# A nanobody interface on a halobacterial output domain

The target was the halobacterial output domain-containing protein from Halomicrobium.

Target sequence: MDSDDSTVYMIRGDTGDEWVSPTPAEDVIVESLRSASDLTAAEIDDLGSYVDADELAAVVNGSDEAITFAVEGYDVTVTSDGDVAVE

Starting nanobody, numbered sequentially along the chain: QVQLQESGGGLVQAGGSLRLSCAASGQTLSGWAMGWFRQAPGKEREFVALIILDVGITYYADSVQGRFTISRDNAETTVYLQMNSLKPEDTAVYYCAAWRIPTGSYRPPYYYWGQGTQVTVSS

Computed backbone of the complex, before any changes:
């Protein structure tokens, strides 16, 4: 069994470029959902339950422009510029 | 604790190349990233390049994309920065950094830093 080879990372940092780091896409999406909704972290399942990792990776690496998927009644859109929107 | 040893800095003519090395020791770096930052006189330290050690995925600042390449050895304890097509604007102290990739929260990483190595690009 492979370790975390399927983990999708998004690059995150301060607007002022004081720090830059990869961040698991799951952590970014959960934070966006919690900021935009009443959902708690316990109410959100593993990311693989909502979106195919290869399809998400294609957006994040710039091969596709965007992907939208449903998470617990919300629509989440990830774009190739690294934006995450919740509706 | 992680200890970082940089090498490879120096003086080079514009258009030239240098390769920086950074050797990490002190602990296992599973789940870590390593990278390079630089600081020119009178400027803030800025990001240059990073690599996710477990999987080899890289990311570059726009100013160096296409000219610099970050890589790692098979043991994942040394990273390299190949700097090609160097410009006077690349003159800076280059710092190696290593950090555990933050998980479970949105917060700044804690960086471990090398001592820095001077790169000077003359015209």
């Amino acid at each position: 069994m492979d370790s975390d080879d399927s983990t999708v990372y998004m690059i995150r940092g301060d607007t002022g470029d004081e720090w830059v780091s990869p961040t698991p896409a799951e952590d970014v999406i959960v934070e966006s959902l919690r900021s935009a909704s009443d959902l708690t972290a316990a109410e959100i399942d593993d990311l693989g339950s909502y979106v195919d990792a290869d399809e998400l990776a294609a957006v994040v690496n710039g091969s596709d422009e965007a992907i939208t998927f449903a998470v617990e009644g919300y629509d989440v859109t990830v774009t190739s510029d690294g934006d995450v929107a919740v509706e | 604790q992680v200890q970082l040893q940089e090498s490879g800095g120096g003086l080079v003519q514009a258009g030239g190349s240098l390769r920086l090395s950074c050797a990490a020791s002190g602990q296992t770096l599973s789940g870590w990233a390593m990278g390079w930052f630089r600081q020119a006189p009178g400027k803030e330290r800025e990001f240059v390049a990073l690599i996710i050690l477990d999987v080899g995925i890289t990311y570059y600042a726009d100013s160096v994309q296409g000219r610099f390449t970050i890589s790692r050895d098979n043991a994942e304890t040394t990273v390299y920065l190949q700097m090609n097509s160097l410009k006077p604007e690349d003159t800076a102290v280059y710092y190696c950094a290593a950090w555990r990739i933050p998980t479970g929260s949105y917060r700044p990483p804690y960086y471990y830093w090398g001592q820095g190595t001077q790169v000077t690009v003359s015209s």

All structures and binding effects described here were computed rather than measured.

## The binder's CDR2 and CDR3 loops

The first step was Leu50→Ala/Pro102→Thr. Leu50, in CDR2, had rested on target Pro22, while Pro102, in CDR3, had only brushed target Ser21, Pro22, Pro24 and Asp27. Where these swaps were made, predicted affinity fell steeply, and the starting design remained the incumbent. The variant had no dependable bound structure, so contacts could not explain the loss.

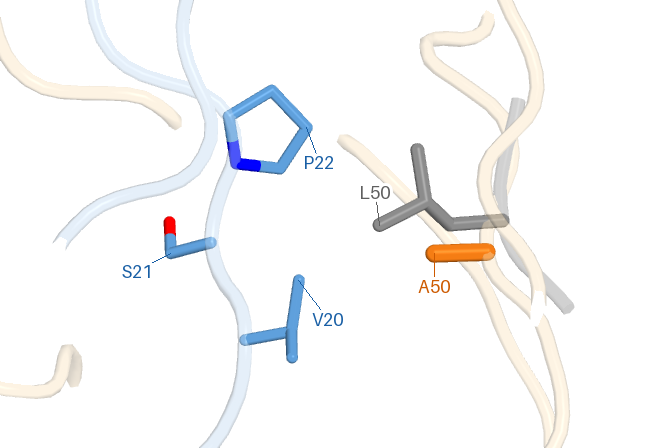
Leu50→Ala beside target Val20, Ser21 and Pro22, with the old side chain gray, the new one orange and target residues blue. The close-ups each come from a single predicted structure, whose polar contacts are dashed; the description keeps to bonds found in a majority of the models.

Next came Tyr59→His/Ser105→Leu. Tyr59, in CDR2, had lain against target Ile11 and Val20, and Ser105, in CDR3, had grazed target Asp27. The pair made the modelled binder stickier toward the target, and both swaps were carried forward. The smaller histidine ring kept only the Ile11 contact, and leucine still just grazed Asp27. These contacts offered no clear reason for the gain.

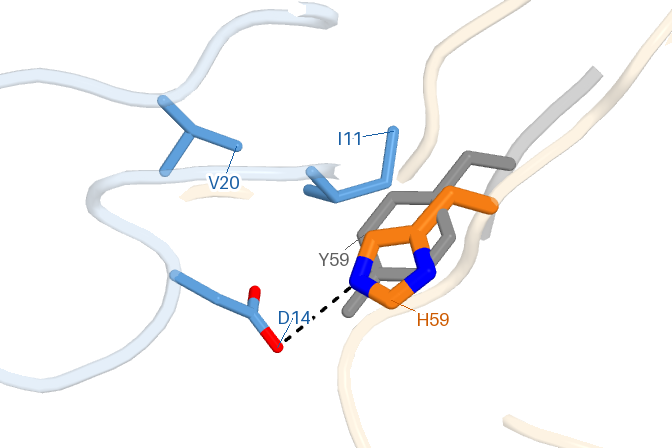
Tyr59→His beside target Ile11, Asp14 and Val20.

The third step was Ile52→Phe/Pro102→Ile/Pro108→Met. Ile52, in CDR2, had packed against target Tyr9 and Pro22, Pro102 had made only glancing contacts, and Pro108, in CDR3, had sat on target Trp19. With these swaps, the computed association seemed to deteriorate badly, and the incumbent stayed. No convincing pose emerged. Proline restricts the backbone, so removing two may have loosened CDR3, although the bulkier phenylalanine could also have been responsible.

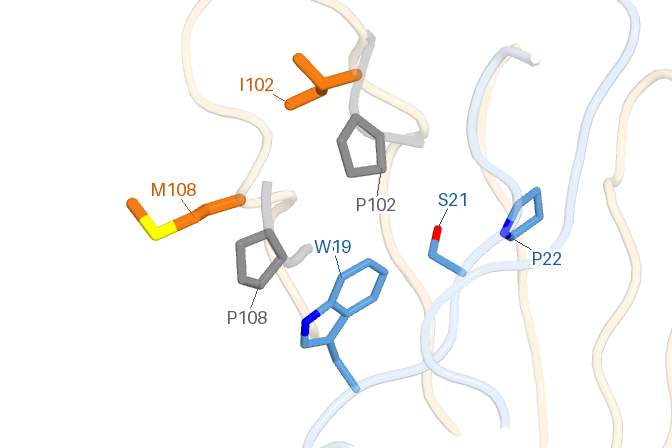
Pro102→Ile and Pro108→Met, overlaid on the earlier pose, with target Trp19, Ser21 and Pro22.

Leu50→Ile/Ile101→Met changed two residues that shared target Pro22. Leu50 had also touched target Val20, and Ile101, in CDR3, target Tyr9. According to the prediction, this variant bound far worse than the incumbent, and it was dropped. It could not be placed reliably on the target. Both swaps kept hydrophobic character, which suggested that shape mattered at one or both positions.

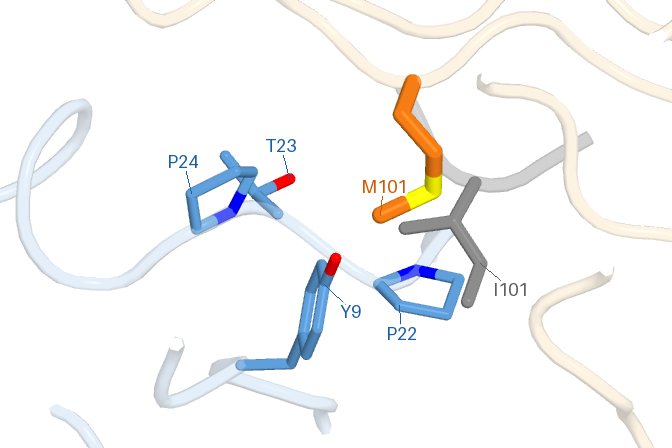
Ile101→Met beside target Tyr9, Pro22, Thr23 and Pro24.

## CDR3 and the target's Trp19, Asp27 and Glu31

Step five was Gly104→Asp/Tyr106→Phe/Tyr111→Phe. The Gly104 backbone had hydrogen-bonded to target Asp27. Tyr106 had hydrogen-bonded to target Arg12 and leaned on it, Trp19 and Glu31, while Tyr111 had packed against target Trp19 and bonded to the target's Val20 backbone. Where these swaps were made, predicted affinity dropped sharply, and none was kept.

The pose shifted. Asp104 and Phe106 had no lasting partners, Phe111 kept only the Trp19 packing, and binder Ile57 and Leu105 now met target Tyr9 and Thr23, respectively. Phenylalanine lacks tyrosine's hydrogen-bonding hydroxyl, and aspartate may have been repelled by target Asp27. Either effect could have contributed.

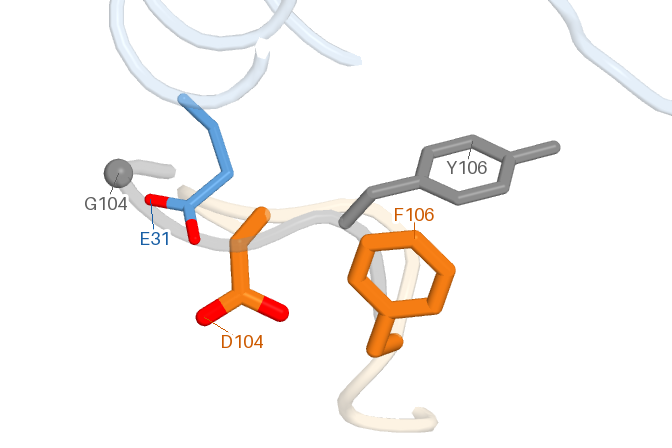
Tyr106→Phe and Gly104→Asp near target Glu31, with the old binder overlaid on the new pose.

## Around target Tyr9 and Pro22

Ile52→Leu/Ile101→Asn replaced two isoleucines that had each packed against target Tyr9 and Pro22. The swaps rendered the modelled binder much less sticky and were discarded. No trustworthy complex was found. A polar amide would plausibly suit these two rings poorly, though the altered branching at position 52 might also have mattered.

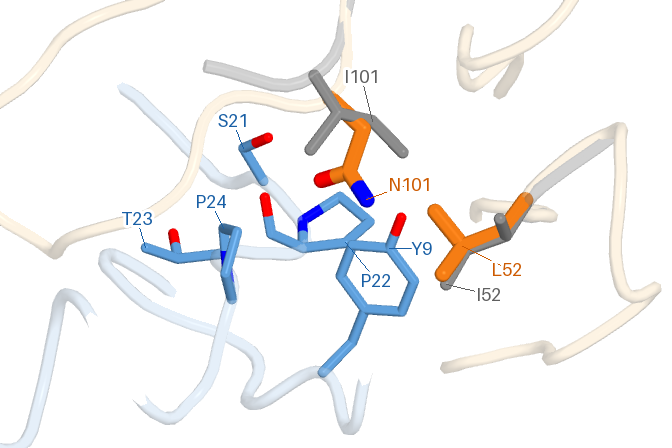
Ile101→Asn and Ile52→Leu, overlaid on the earlier pose, with target Tyr9 and Ser21 through Pro24.

Step seven, Ile101→Tyr/Pro102→Leu, changed the same CDR3 contact with target Tyr9 and Pro22, along with the lightly touching proline next to it. With this pair, the predicted association seemed to weaken greatly, leaving the incumbent in place. The binding geometry was unresolved. Crowding by the tyrosine ring and loss of proline's stiffness were both possible causes.

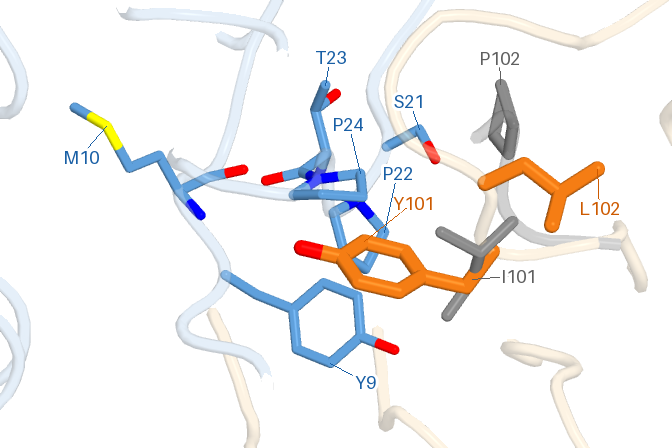
Ile101→Tyr and Pro102→Leu, overlaid on the earlier pose, with target residues including Tyr9, Pro22 and Pro24.

Leu50→Trp/Leu105→Phe/Tyr106→Glu followed. Leu50 had covered target Val20 and Pro22, Leu105 had skimmed target Asp27, and Tyr106 had engaged target Arg12, Trp19 and Glu31. The variant was predicted to bind worse than the incumbent and was set aside.

Trp50 kept only Pro22, Phe105 settled against target Arg12 and Glu31, and binder Ile57 reached target Tyr9. Glu106 had no stable contact, and binder Gly104 lost its bond to target Asp27. The added packing apparently did not repay these losses, and a carboxylate may have been unwelcome near the target's acidic helix.

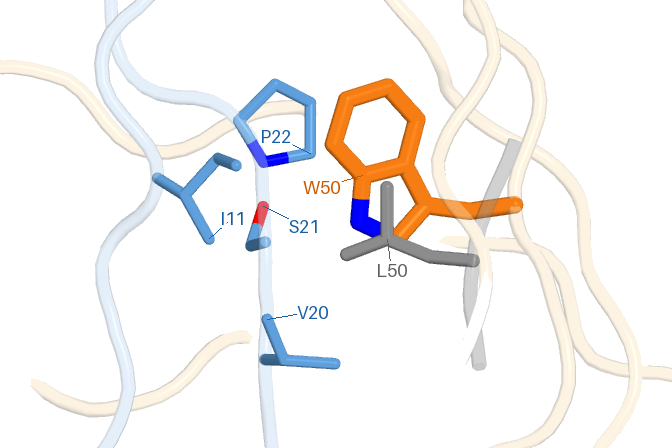
Leu50→Trp beside target Ile11, Val20, Ser21 and Pro22.

## CDR3 along target Trp19 to Pro24

The ninth step was Gly104→Tyr/Pro109→Ile/Tyr111→Phe. Gly104 had bonded to target Asp27, Pro109 had rested on target Trp19 and Ser21, and Tyr111 had held target Trp19 and the Val20 backbone. Where these swaps were made, computed affinity plunged, and the incumbent stood. No reliable pose was available. As in step five, position 104 had gained a side chain and position 111 had lost its hydroxyl, but the missing proline was a further suspect.

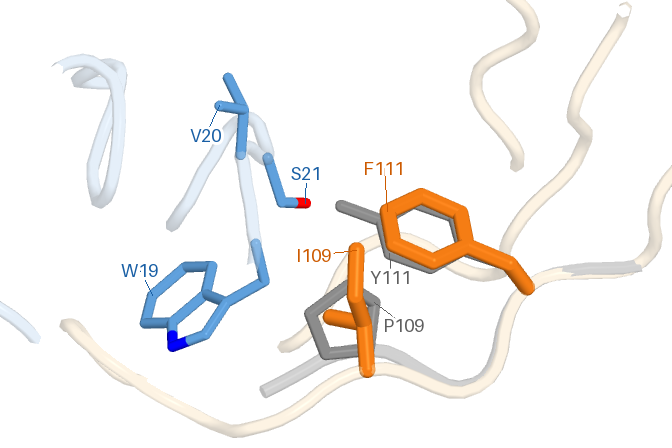
Pro109→Ile and Tyr111→Phe, overlaid on the earlier pose, with target Trp19, Val20 and Ser21.

Gly104→Arg/Tyr106→Ser/Tyr111→His altered the residues that had hydrogen-bonded to target Asp27, Arg12 and Val20, respectively. In the prediction, the trio left the binder far less sticky, and it was not retained. Arg104 merely brushed target Glu31 despite their opposite charges, Ser106 and His111 made no persistent contacts, and binder Pro109 came away from target Ser21. The combined losses probably explained the result, with no single swap isolated.

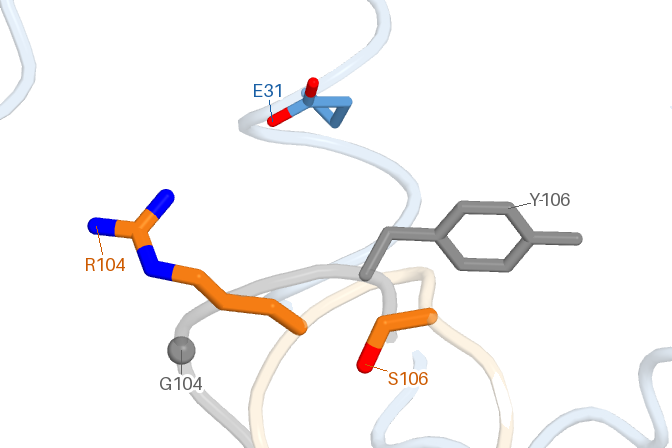
Tyr106→Ser and Gly104→Arg near target Glu31, with the old binder overlaid on the new pose.

Step eleven was Thr103→Glu/Pro108→Ile. Thr103 had lain against target Pro24, and Pro108 against target Trp19. With these swaps, the modelled association seemed to deteriorate severely, so the incumbent was unchanged. The variant found no well-defined position. Glutamate may have been repelled by target Asp27, or isoleucine may have fitted the flat indole of Trp19 less well than a proline ring.

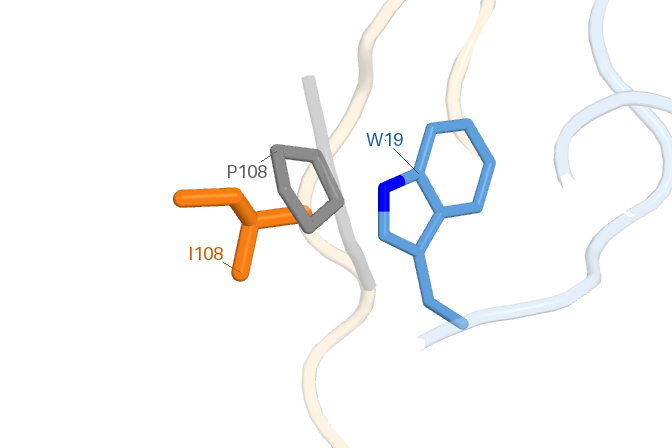
Pro108→Ile, overlaid on the earlier pose, with target Trp19.

Next was Ile101→Pro/Tyr111→Ser. Ile101 had touched target Tyr9 and Pro22, and Tyr111 target Trp19 and Val20. According to the prediction, the variant bound much worse than the incumbent, and it was rejected. Without a credible complex, the cause remained conjecture: proline could have bent the loop, and serine was probably too short to reach tyrosine's partners.

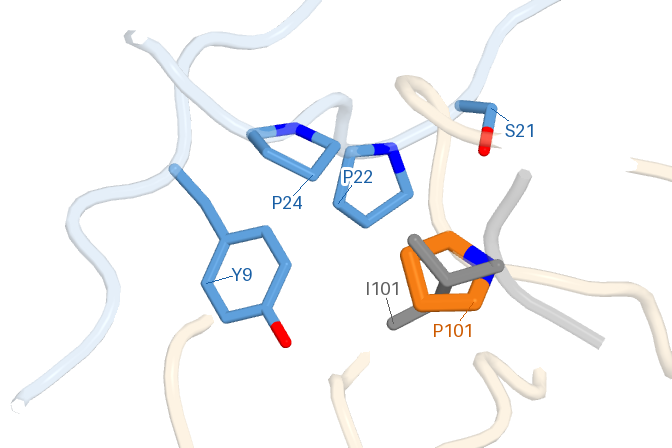
Ile101→Pro, overlaid on the earlier pose, with target Tyr9, Ser21, Pro22 and Pro24.

Pro102→Gly/Leu105→Ala involved only faint contacts, those of Pro102 with target Ser21, Pro22, Pro24 and Asp27, and of Leu105 with Asp27. Where these swaps were made, expected affinity fell a long way, and neither was adopted. The pose was uncertain. Trading the most constrained residue for the most flexible may have disordered CDR3, since a residue can shape a loop while hardly touching the target.

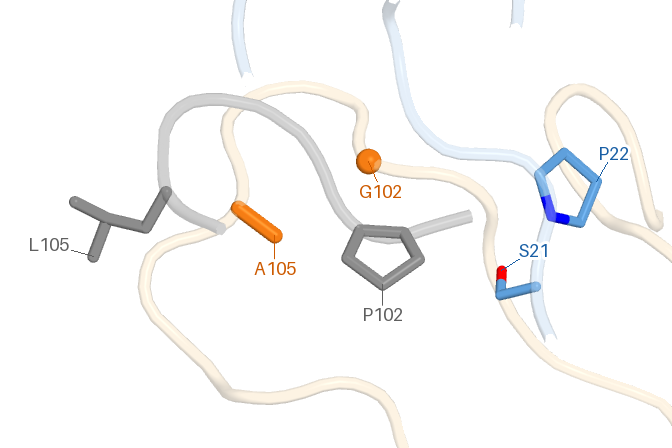
Pro102→Gly and Leu105→Ala, overlaid on the earlier pose, with target Ser21 and Pro22.

Step fourteen, Thr103→Asp/Pro108→Leu, returned to the residues resting on target Pro24 and Trp19. It made the modelled binder far less sticky, and the incumbent remained. Again no bound arrangement could be trusted. Like step eleven, it combined an acid at 103 with the loss of Pro108, so charge repulsion could not be separated from poorer packing.

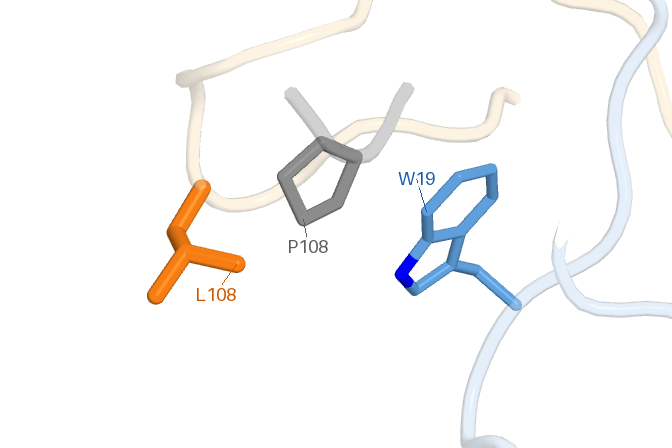
Pro108→Leu, overlaid on the earlier pose, with target Trp19.

## Target Ile11 and the binder's CDR3 tip

His59→Tyr/Thr103→Tyr came next. His59 had packed against target Ile11, and Thr103 against target Pro24. With both tyrosines, the computed association seemed to worsen greatly, and they were not kept. Tyr59 touched Ile11 and regained target Val20, but Tyr103 left Pro24 and only skimmed target Asp27, while binder Pro109 lost target Ser21. Because Tyr59 simply resumed its starting contacts, bulk at 103 was the likelier cause, though it was not tested alone.

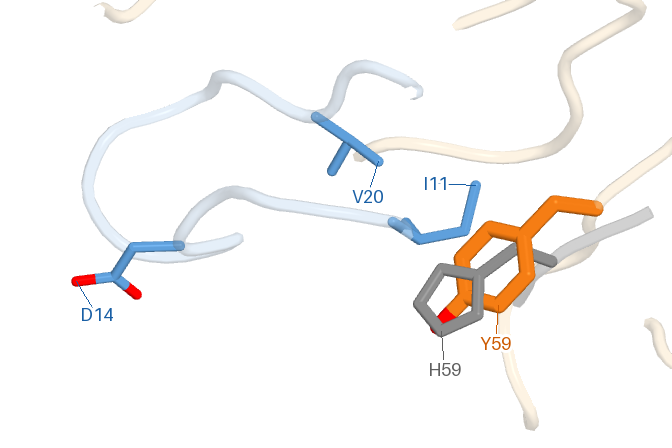
His59→Tyr beside target Ile11, Asp14 and Val20.

Step sixteen was Gly104→Ser/Leu105→Gly. Gly104 had bonded through its backbone to target Asp27, which Leu105 had scarcely reached. The variant was predicted to bind better than the incumbent and replaced it.

Ser104 hydrogen-bonded to target Glu31 and, through its backbone, to target Thr23. The Gly105 backbone bonded to target Arg12 and Glu31. Binder Phe47, in the framework, gained a backbone-to-backbone bond with target Asp17, while binder Tyr106 stopped packing against Arg12 and bonded to target Ser32. Together, a short hydroxyl side chain and a flexible glycine probably let the loop present more polar groups to the target.

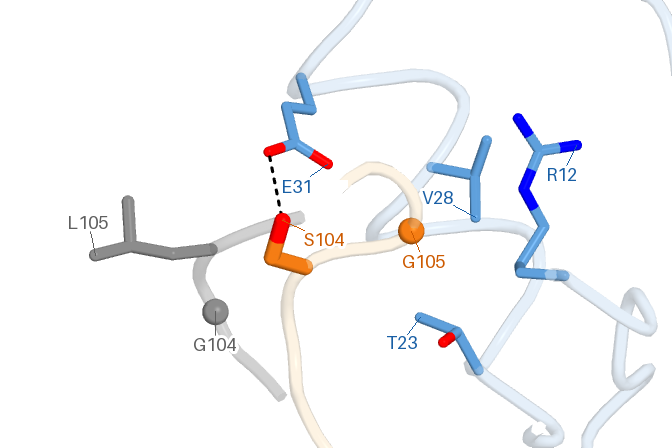
Leu105→Gly and Gly104→Ser near target Arg12, Thr23, Val28 and Glu31, with the old binder overlaid on the new pose.

Then came Gly31→Asn/Thr103→Ser/Tyr106→Ser. Binder Gly31, in CDR1, had made no lasting contact. In this incumbent, Thr103 had packed against target Asp27, and Tyr106 had lain on target Val28 and Glu31 while bonding to Ser32. Where these swaps were made, predicted affinity climbed, and all three were kept.

Asn31 also lacked a steady partner, Ser103 lightly touched target Thr23 and Asp27, and Ser106 hydrogen-bonded to target Glu31. Binder Ser104 lost its bond to Thr23. Another hydroxyl at the Glu31 carboxylate may have outweighed the lost contacts, but no swap was isolated. Ser106 had also appeared in the unsuccessful tenth step, so any benefit was evidently masked there or depended on its neighbors.

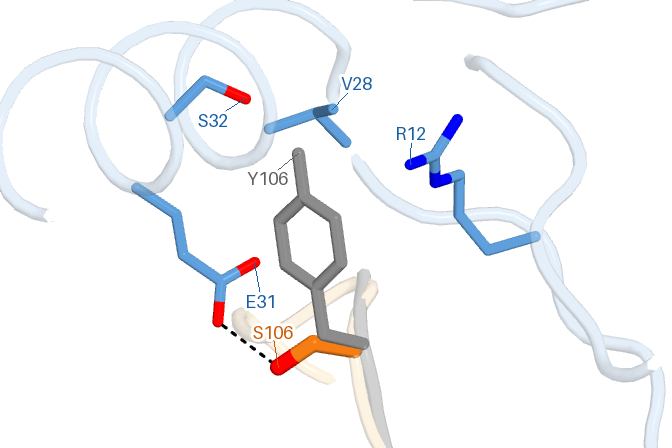
Tyr106→Ser beside target Arg12, Val28, Glu31 and Ser32.

## The whole interface

The design from step seventeen was the best overall, with a confidently modelled interface and far better predicted binding than the start. It carried Gly31→Asn/Tyr59→His/Thr103→Ser/Gly104→Ser/Ser105→Gly/Tyr106→Ser.

Final sequence: QVQLQESGGGLVQAGGSLRLSCAASGQTLSNWAMGWFRQAPGKEREFVALIILDVGITHYADSVQGRFTISRDNAETTVYLQMNSLKPEDTAVYYCAAWRIPSSGSRPPYYYWGQGTQVTVSS

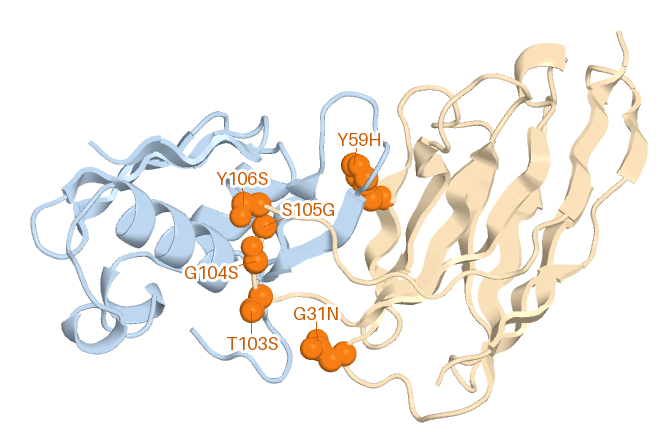
The final complex, with the target pale blue, the binder pale orange and side chains that differ from the start as orange spheres.

The predictions favored a closely fitted, largely hydrophobic core. Binder Leu50, Ile52 and Ile101 supplied branched aliphatic side chains around target Pro22, reaching Val20 or Tyr9 as well. Binder Pro108, Pro109 and Tyr111 set rings against target Trp19, with the tyrosine also bonding to the Val20 backbone, and binder Pro102 rested on target Ser21. Every step that altered one of these residues lost ground, although always alongside other swaps. His59 was retained against target Ile11, while binder Ala33, Phe47, Ile57 and Trp99 made contacts but were never varied.

At the CDR3 tip, the predictions favored small residues able to hydrogen-bond: Ser103, Ser104, Gly105 and Ser106, with the last three converging on target Glu31 and Gly105 also reaching target Arg12. They disfavored combinations that put acids near the target's acidic helix, added bulk at binder positions 103 or 104, removed CDR3 prolines or the Tyr111 hydroxyl, or reshaped the aliphatic core even conservatively.